# Side-chain substitutions in a minibinder facing a nuclear transport factor 2 family protein

A tryptophan, the largest of the amino acids, stood out in a loop of the target, a nuclear transport factor 2 family protein from Acetobacteraceae. Its indole ring offered a broad, flat surface, and the same site included a phenylalanine, an arginine and several acidic residues.

The target sequence, possibly one domain of the full protein, was: MAIDLPPPIAHFIETTNTGDTANFLNCFTADAFLADWGRNYQGKAGIARWNRSDNIGVHAYLVPLEVHMITTGYSVTIKVTGKGFNGVGTMKFQLQDNQIVGLIIE

The starting binder, a helical protein of 84 residues, was: DPSSDSAAALFARFRRRGSLSDDEIDSLARHIRAEGGTELFRNPNFSREAKARLIAFVRRFAEANGLDDIPGGLVRRIIEALMA

The predicted pose of the binder on its target:
């Protein structure tokens, strides 16, 4: 059964998996935030830093396993492989105007 | 054997290599337990507030041992080792 993801979340996963940094950053609004295990990143510049240290830069490959709506947007269970973290985690996406305004990684 | 390495040496190794082995992570967890003492781990129920305090402790510990801006993936691995 295919997992039905909102387009900006599907694009986030696709651009991560193909290593497409420019289109990865375009998934986010200019002032979006990202929170990852106690570290906050602000705006596209901050998210680009996270992308280098924790995502495309460490060759992350993301497999969505489950999605459900939450009060603030969508919670996606994701299996991650790569040179960084390997395992299953949760990404909570906040969306506006078909873009990601917030991403919380737990 | 990474059990004899200092925390600073392990974090410097991370800066050079971009990764640490499971044994090196276990050694970092042991260093953190020793510095945090029994009080940090006295409550085995892991609440949101306790998780936030532990994450903050790990980040301050890494900074004190030469690694600023520790990646979230590394923090998670250390926390998982602390909870094992």
């Amino acid at each position: 059964m295919a997992i039905d993801l909102p387009p900006p979340i599907a694009h986030f996963i696709e651009t991560t998996n193909t290593g497409d940094t420019a289109n990865f950053l375009n998934c986010f609004t200019a002032d979006a935030f990202l929170a990852d295990w106690g570290r906050n990143y602000q705006g596209k510049a901050g998210i680009a830093r996270w992308n280098r240290s924790d995502n495309i830069g460490v060759h992350a490959y993301l497999v969505p396993l489950e999605v459900h709506m939450i009060t603030t947007g969508y919670s996606v269970t994701i299996k991650v492989t790569g040179k960084g973290f390997n395992g299953v985690g949760t990404m909570k996406f906040q969306l506006q105007d078909n873009q990601i305004v917030g991403l919380i990684i737990e | 054997d990474p059990s004899s390495d200092s925390a600073a040496a392990l974090f410097a190794r991370f800066r050079r290599r971009g990764s640490l082995s499971d044994d090196e992570i276990d050694s970092l967890a042991r260093h953190i337990r020793a510095e945090g003492g029994t009080e940090l781990f006295r409550n085995p129920n892991f609440s949101r507030e306790a998780k936030a305090r532990l994450i903050a402790f790990v980040r301050r510990f890494a900074e004190a041992n030469g690694l600023d801006d520790i990646p979230g993936g590394l923090v998670r691995r250390i926390i998982e080792a602390l909870m094992a």

All structures, and every verdict on whether binding rose, fell or held steady, came from computation rather than experiment. Each design was compared with the parent sequence, meaning the best found up to that point. Residues below belong to the binder unless assigned to the target.

## A50E, R53E and I79T

Ala50 and Arg53 in helix 4 became glutamates, and Ile79 in helix 5 became threonine. Their contacts were unknown because the starting binder could not be placed reliably on the target. The design ranked lower and was set aside. It also lacked a dependable placement, leaving no structural explanation.

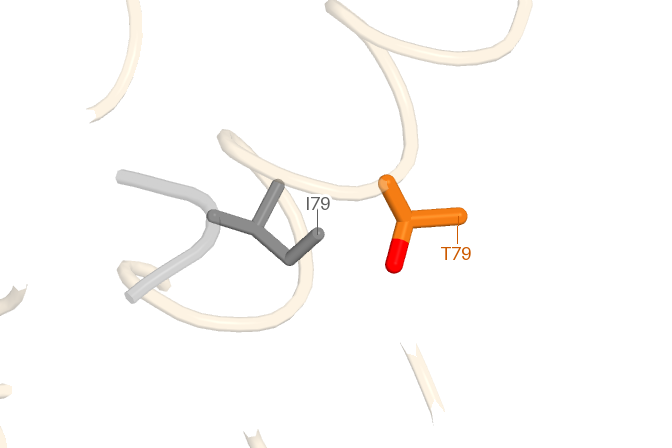
I79T is shown with the old binder superposed on the new and no target residue near enough to draw; in all close-ups the old side chain is gray, the new one orange and target residues blue. These views use one predicted model apiece and draw its polar contacts as dashes; the description keeps to bonds found in a majority of the models.

## D69E and V75L

Two conservative substitutions lengthened Asp69 in a loop and Val75 in helix 5, neither of which had a known partner. Predicted affinity was lower. Charge and hydrophobic character had been preserved, but the binding mode remained too uncertain to show why the design suffered.

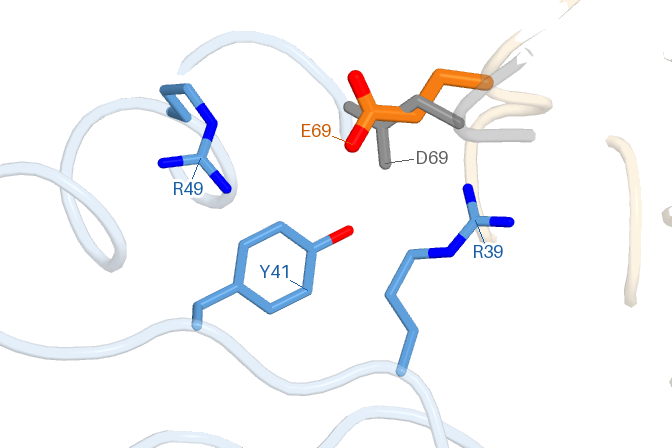
D69E is shown with target Arg39, Tyr41 and Arg49.

## G72Y and R76M

In helix 5, Gly72 acquired an aromatic ring and Arg76 gave way to uncharged methionine, again with no established contacts to go by. This design was predicted to bind worse. The extra hydrophobic surface produced no well-defined complex, and the starting sequence remained the parent.

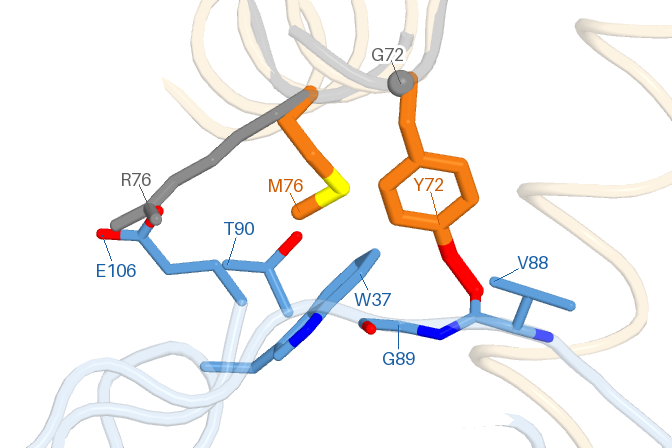
G72Y and R76M are shown in superposition beside target Trp37, Val88 and Glu106.

## D1S, A9E and L82V

These substitutions altered the terminal Asp1, Ala9 in helix 1 and Leu82 in helix 5, all without assigned contacts. The modelled interface improved, and the design became the parent sequence.

A defined complex emerged, with Lys51, Ile55, Val75 and Arg76 lying against target Trp37. None of the new residues touched the target consistently. Any benefit was presumably indirect, perhaps through the binder's own packing, and could not be assigned to one substitution.

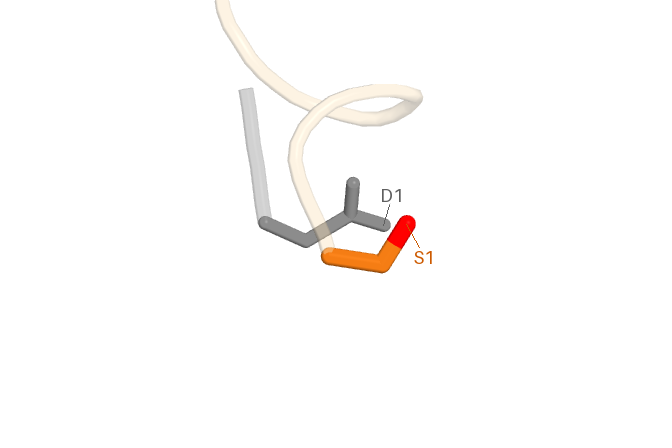
D1S is shown with no target residue close enough to draw.

## K51F, R59Y and P71Y

Three positions became aromatic. Lys51 had rested on target Trp37, while the loop residue Pro71 had grazed target Ser53 and Asp54. Arg59, in helix 4, had hydrogen-bonded to the backbone of target Trp37 and lain against target Gly38 and Arg39, despite the latter's like charge.

Predicted affinity was much lower, and the complex lost its definition. Rigid rings may have been poor replacements for flexible side chains, particularly an arginine able to reach a backbone carbonyl.

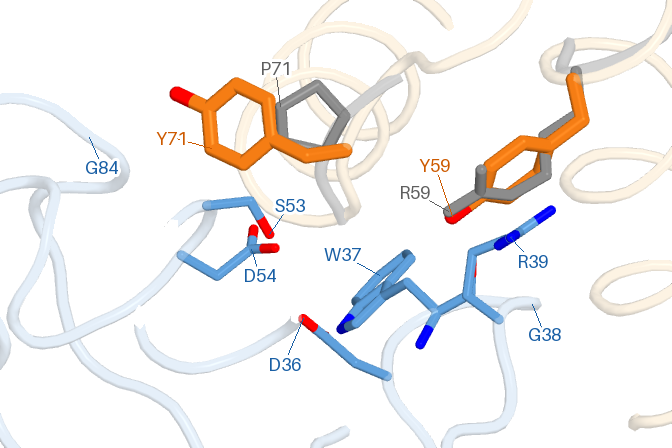
R59Y and P71Y are overlaid on the parent complex near target Trp37, Arg39, Ser53 and Asp54.

## R59M and D69S

Methionine replaced the hydrogen-bonding Arg59, and serine replaced Asp69, which had formed a salt bridge with target Arg39. The design ranked far lower, with no trustworthy placement. Methionine removed the like-charge pairing but could not donate a hydrogen bond, and serine had no charge to offer. Either loss could have been responsible.

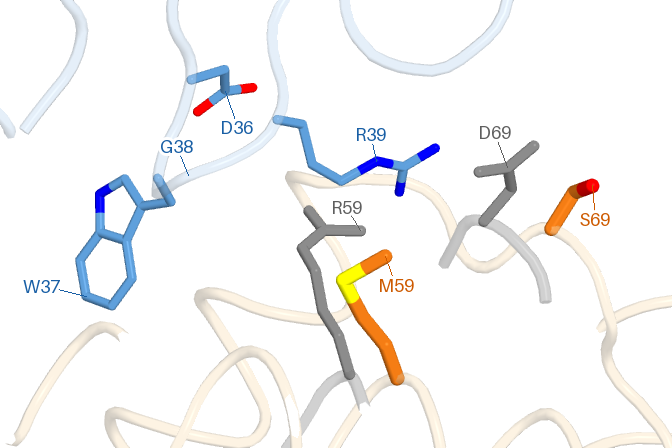
R59M and D69S are shown with target Asp36, Trp37, Gly38 and Arg39.

## A34R, R53E and R60E

Ala34 in helix 2 gained a positive charge, while Arg53 and Arg60 in helix 4 had theirs reversed. None had been in regular contact with the target. The result was predicted to bind worse. The new residues also stayed clear, although Arg77 now met target Phe85. The contacts did not explain the decline.

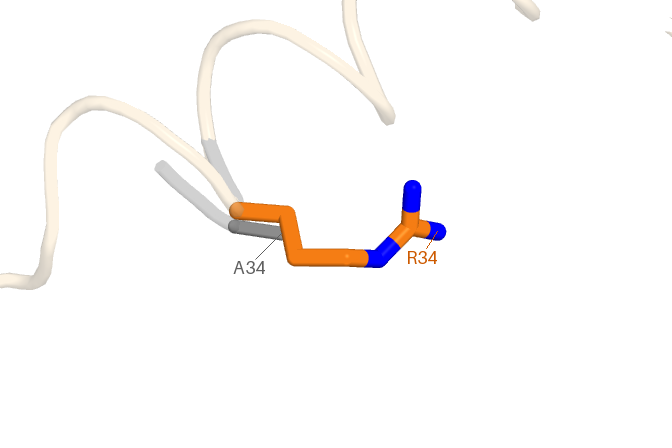
A34R is shown without any target residue in drawing range.

## P71Y and R76M

Tyrosine replaced the lightly engaged Pro71, and methionine replaced Arg76, which had lain against target Trp37 and Phe85 and hydrogen-bonded to the backbone of target Val88. The modelled interface deteriorated sharply, leaving no reliable arrangement. Methionine could imitate arginine's hydrocarbon stem but not its polar tip, and tyrosine may also have disturbed the loop.

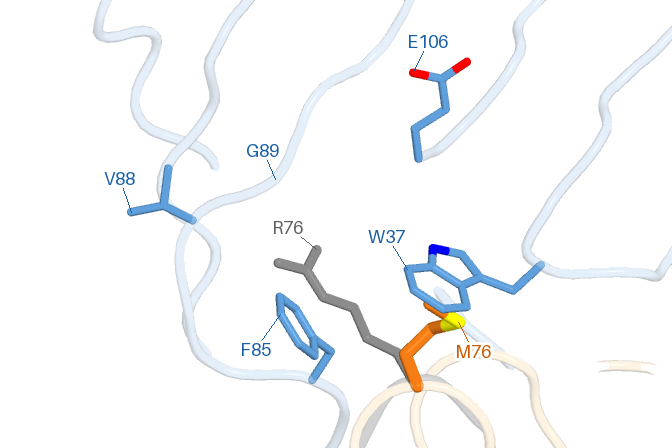
R76M is overlaid on the parent complex beside target Trp37, Phe85 and Val88.

## I55M, R59W and R76Y

Ile55, a helix 4 contact for target Trp37, became methionine, and both arginines that bonded to the target backbone became aromatic. The design was predicted to bind far worse and could not be positioned with confidence. Tryptophan and tyrosine can donate hydrogen bonds, but they probably lacked arginine's reach and flexibility. The effect of Met55 was not separable.

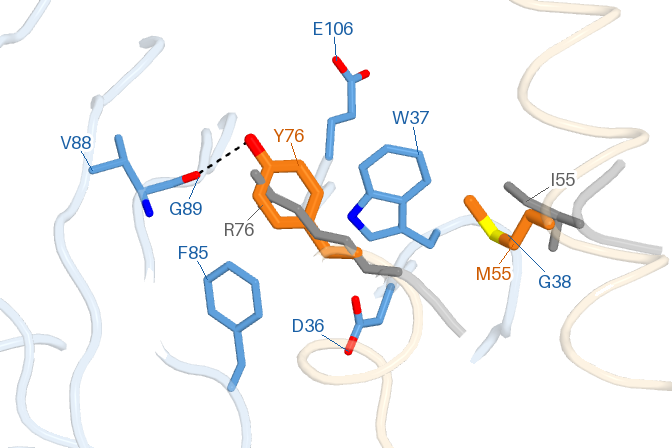
R76Y and I55M are shown with target Trp37, Gly38, Phe85 and Val88.

## V75F and R77V

In helix 5, Val75 had touched target Trp37, whereas Arg77 had no persistent partner. With phenylalanine and valine in their places, predicted affinity was much lower and the binding mode became uncertain. Phenylalanine may have crowded the indole, while valine, a poor helix former, may have unsettled the helix.

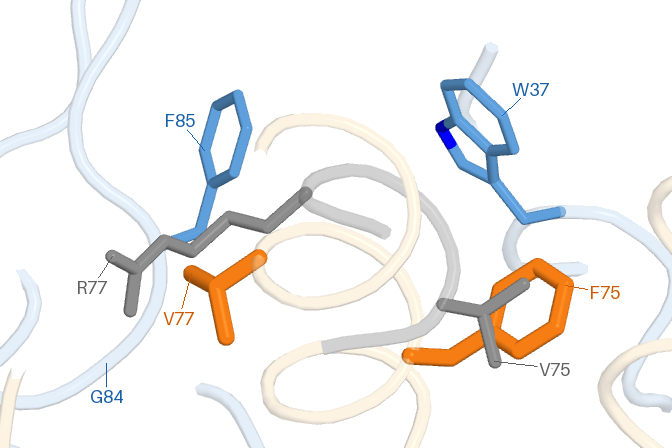
V75F and R77V are shown with target Trp37, Gly84 and Phe85.

## I55R and E80D

Arginine replaced Ile55 against target Trp37, and aspartate shortened Glu80, a helix 5 residue with no steady contact. The design ranked much lower and yielded no dependable complex. A long, charged side chain was plausibly a poor fit for this compact hydrophobic position, though aspartate's weak helix preference could have contributed.

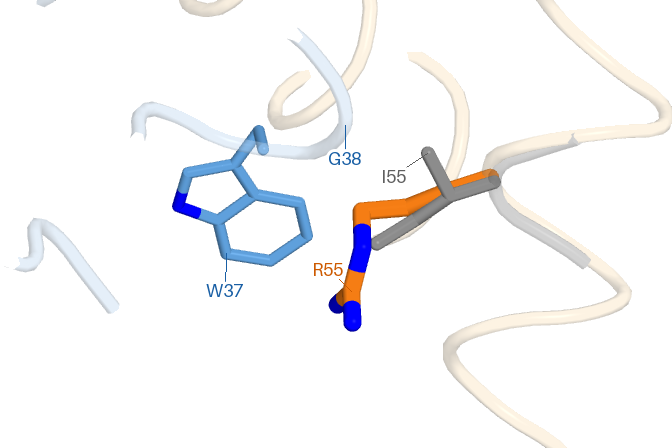
I55R is overlaid on the parent complex beside target Trp37 and Gly38.

## R59M, P71G and G72Y

Arg59 again gave up its hydrogen-bonding tip, Pro71 near target Ser53 and Asp54 became glycine, and tyrosine replaced Gly72, whose backbone had bonded to target Asp54. The modelled interface deteriorated severely, and no clear placement survived. Besides the loss of arginine, a looser loop and a bulky ring may have hindered the close approach of helix 5.

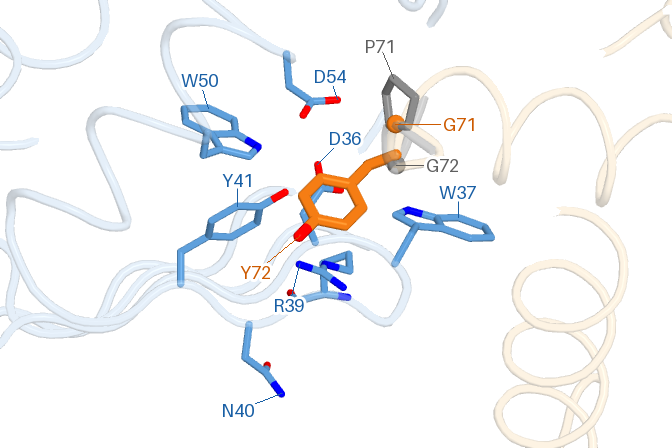
G72Y and P71G are overlaid on the parent complex near target Asp36, Trp37, Trp50 and Asp54.

## G37D, R77M and M83L

The binder's loop residue Gly37 became aspartate, and Arg77 and Met83 in helix 5 became methionine and leucine. None had engaged the target steadily. Predicted affinity was much higher, and all three substitutions passed into the parent sequence.

Only Met77 reached the target, settling against its Phe85 and Asn86. Phe14 and Pro71 also gained contact with target Phe85, and Asp69 drew against target Arg39. Arg76 left the target's Phe85 ring and Val88, bonding instead to the target backbone at Phe85 and Asn86. Methionine's flexible, nonpolar chain suited an aromatic surface, making it the likeliest contributor, although it was not tested alone.

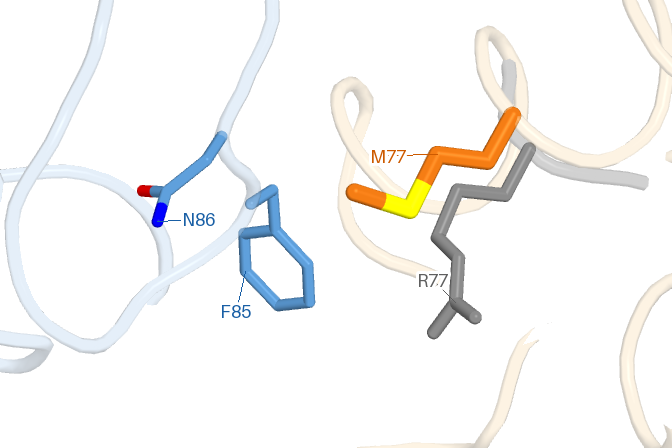
R77M is shown with target Phe85 and Asn86.

## R59W, D69A and R76M

These substitutions removed three charged side chains. Arg59 had bonded to the backbone of target Asp36 and Trp37, Asp69 had paired with target Arg39, and Arg76 had bonded to the backbone of target Phe85 and Asn86. The design ranked far lower, without a credible placement. Nonpolar contact apparently could not replace the directional interactions that helped orient the binder.

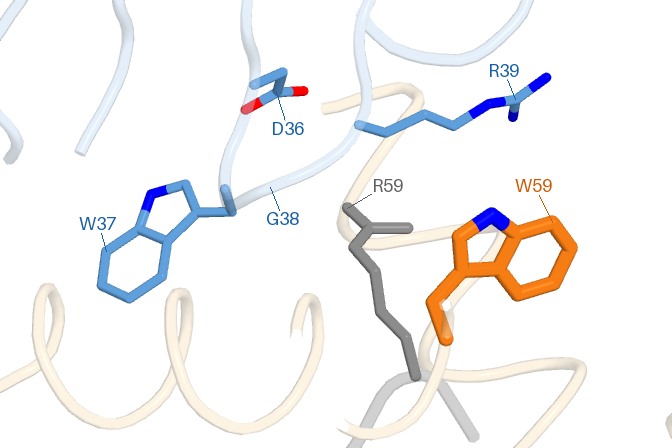
R59W is overlaid on the parent complex with target Asp36, Trp37, Gly38 and Arg39.

## R59F, P71W and G73L

Large hydrophobic residues replaced Arg59, with its bonds to the target backbone, Pro71, now against target Phe85, and Gly73, which had skimmed target Asp54 and Phe85. Much worse binding was predicted, and the complex was no longer well defined. Phenylalanine could not supply Arg59's hydrogen bonds, and the other two may have crowded the start of helix 5.

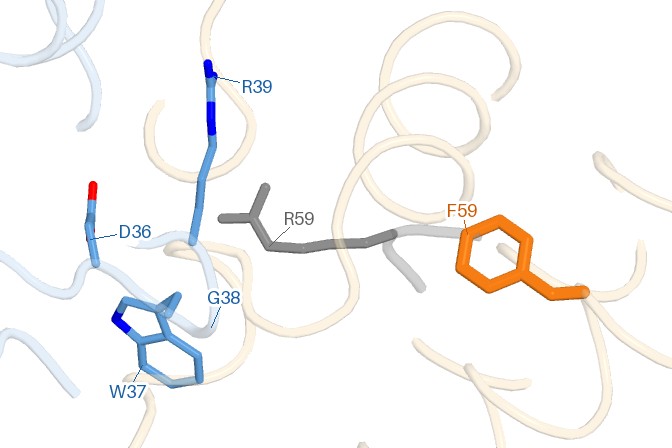
R59F is overlaid on the parent complex with target Asp36, Trp37, Gly38 and Arg39.

## E9A, K51S and G73W

Glu9, away from the interface, reverted to alanine. Lys51 on target Trp37 was shortened to serine, and Gly73, at the edge of target Asp54 and Phe85, became tryptophan. Predicted affinity was far lower.

Trp73 lay against target Asp54, Gly84 and Phe85 and formed hydrogen bonds with target Ser53 and Asp54. However, the binder shifted: Phe14, Pro71 and Leu74 all left target Phe85, and Ser51 made no lasting contact. The large ring appeared to have won its contacts at its neighbors' expense, although the loss of lysine may also have mattered.

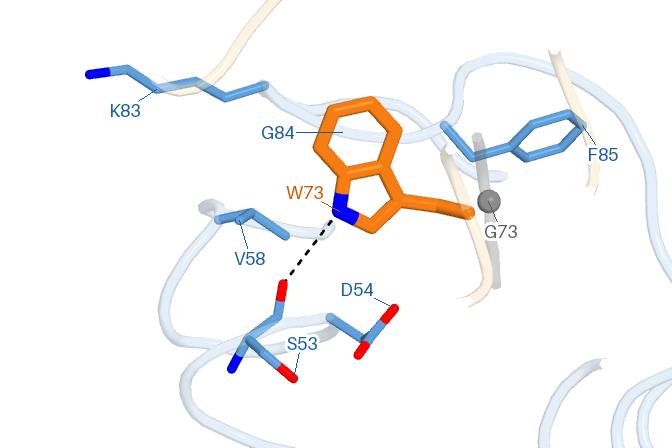
G73W is shown with target Ser53, Asp54, Gly84 and Phe85.

## P71R and R76L

Arginine replaced Pro71 on target Phe85, and leucine replaced Arg76, which had touched target Trp37 and Gly87 while bonding to the nearby backbone. The design ranked much lower and had no secure placement. Leucine offered no side-chain hydrogen bond, and losing proline may have relaxed the loop. As in the earlier changes at these positions, the effects could not be separated.

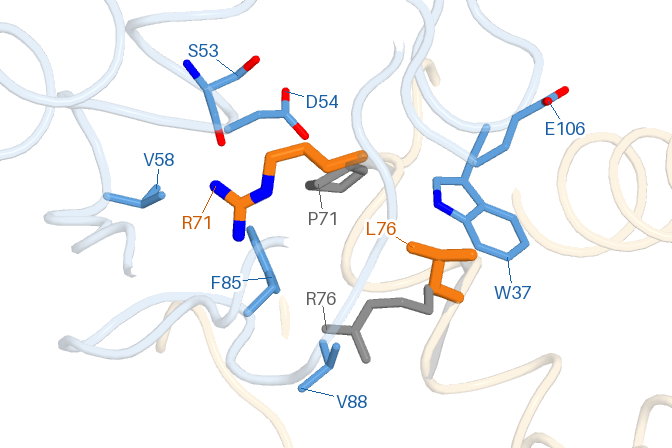
R76L and P71R are overlaid on the parent complex near target Trp37, Asp54, Phe85 and Val88.

## F14M, G72A and L74F

Phe14 in helix 1 and Leu74 in helix 5, both against target Phe85, became methionine and phenylalanine. Gly72, bonded through its backbone to target Asp54, gained a methyl group. The modelled interface deteriorated markedly.

Ala72 kept that bond and touched target Asp36, but Met14, Phe74 and Pro71 all lost hold of target Phe85, and Arg59 lost its bond to target Asp36. Arg76 returned to target Phe85 and Val88. The pattern suggested that shape mattered here as well as hydrophobicity.

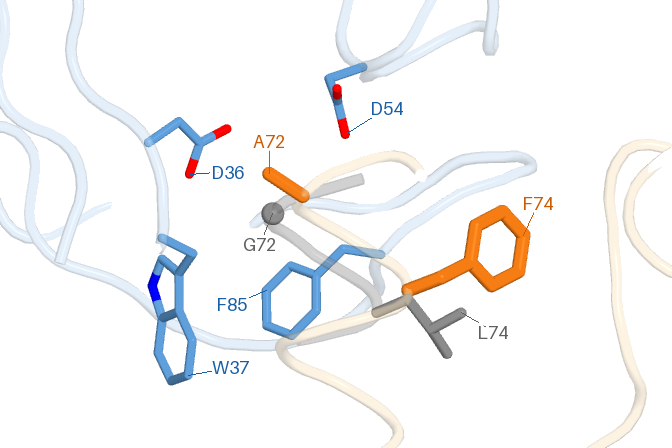
G72A and L74F are shown with target Asp36, Trp37, Asp54 and Phe85.

## D68P and I79T

Proline replaced Asp68, a loop residue with no regular partner, and threonine replaced Ile79, which had rested on target Trp37. The design was predicted to bind better and was carried forward.

The backbone of Pro68 hydrogen-bonded to target Arg39, and Thr79 stayed against target Trp37. Arg59 gained contact with target Gly38, and Arg76 regained target Phe85 and Val88. Meanwhile, Asp69 lost its salt bridge and Phe14 left target Phe85. Proline may have stiffened the loop in a shape that presented its carbonyl to the arginine. I79T had earlier appeared in a lower-ranked design, so its own value remained unclear.

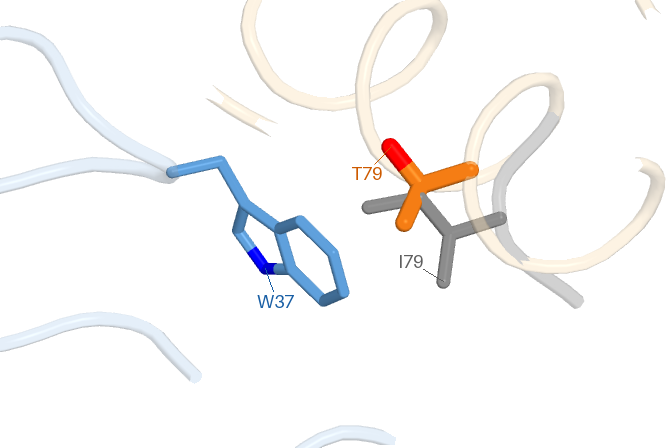
I79T is shown with target Trp37.

## The resulting binder and the preferences of the site

The best design overall carried D1S, A9E, G37D, D68P, R77M, I79T, L82V and M83L. It ranked far higher than the start and had a confidently modelled interface.

Its sequence was: SPSSDSAAELFARFRRRGSLSDDEIDSLARHIRAEGDTELFRNPNFSREAKARLIAFVRRFAEANGLPDIPGGLVRMITEAVLA

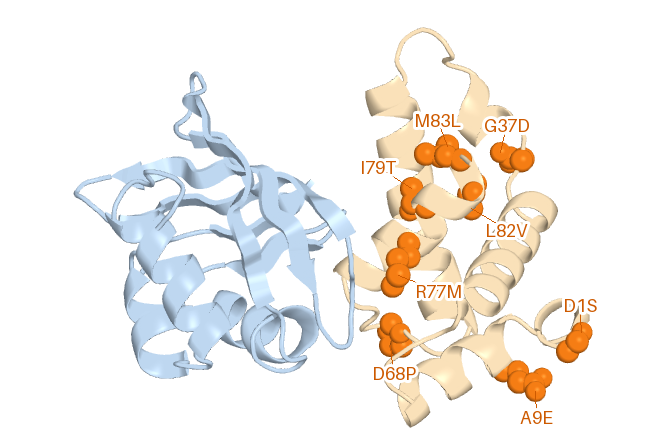
The whole final complex is shown with the target pale blue, the binder pale orange and side chains that differ from the start as orange spheres.

The predictions favored surrounding target Trp37 with compact side chains at binder positions 55, 75 and 79, together with the long stems of Lys51 and Arg76. Beside target Phe85, they favored a flexible, nonpolar residue such as Met77.

Orientation appeared to come from hydrogen bonds involving backbone atoms. Arg59 reached the backbone of target Asp36 and Trp37, and Arg76 that of target Val88. The binder's own backbone met target Arg39 at Pro68 and Ile70, and target Asp54 at Gly72. The Asp69 salt bridge, by contrast, was absent from the best model.

The predictions disfavored replacing Arg59 or Arg76 with hydrophobic or aromatic residues, exchanging Pro71, enlarging Gly72, Gly73 or Val75, and putting a charge at position 55. Because every design combined substitutions, these preferences were inferences, best supported at positions 59, 71 and 76, where varied replacements consistently accompanied lower predicted affinity.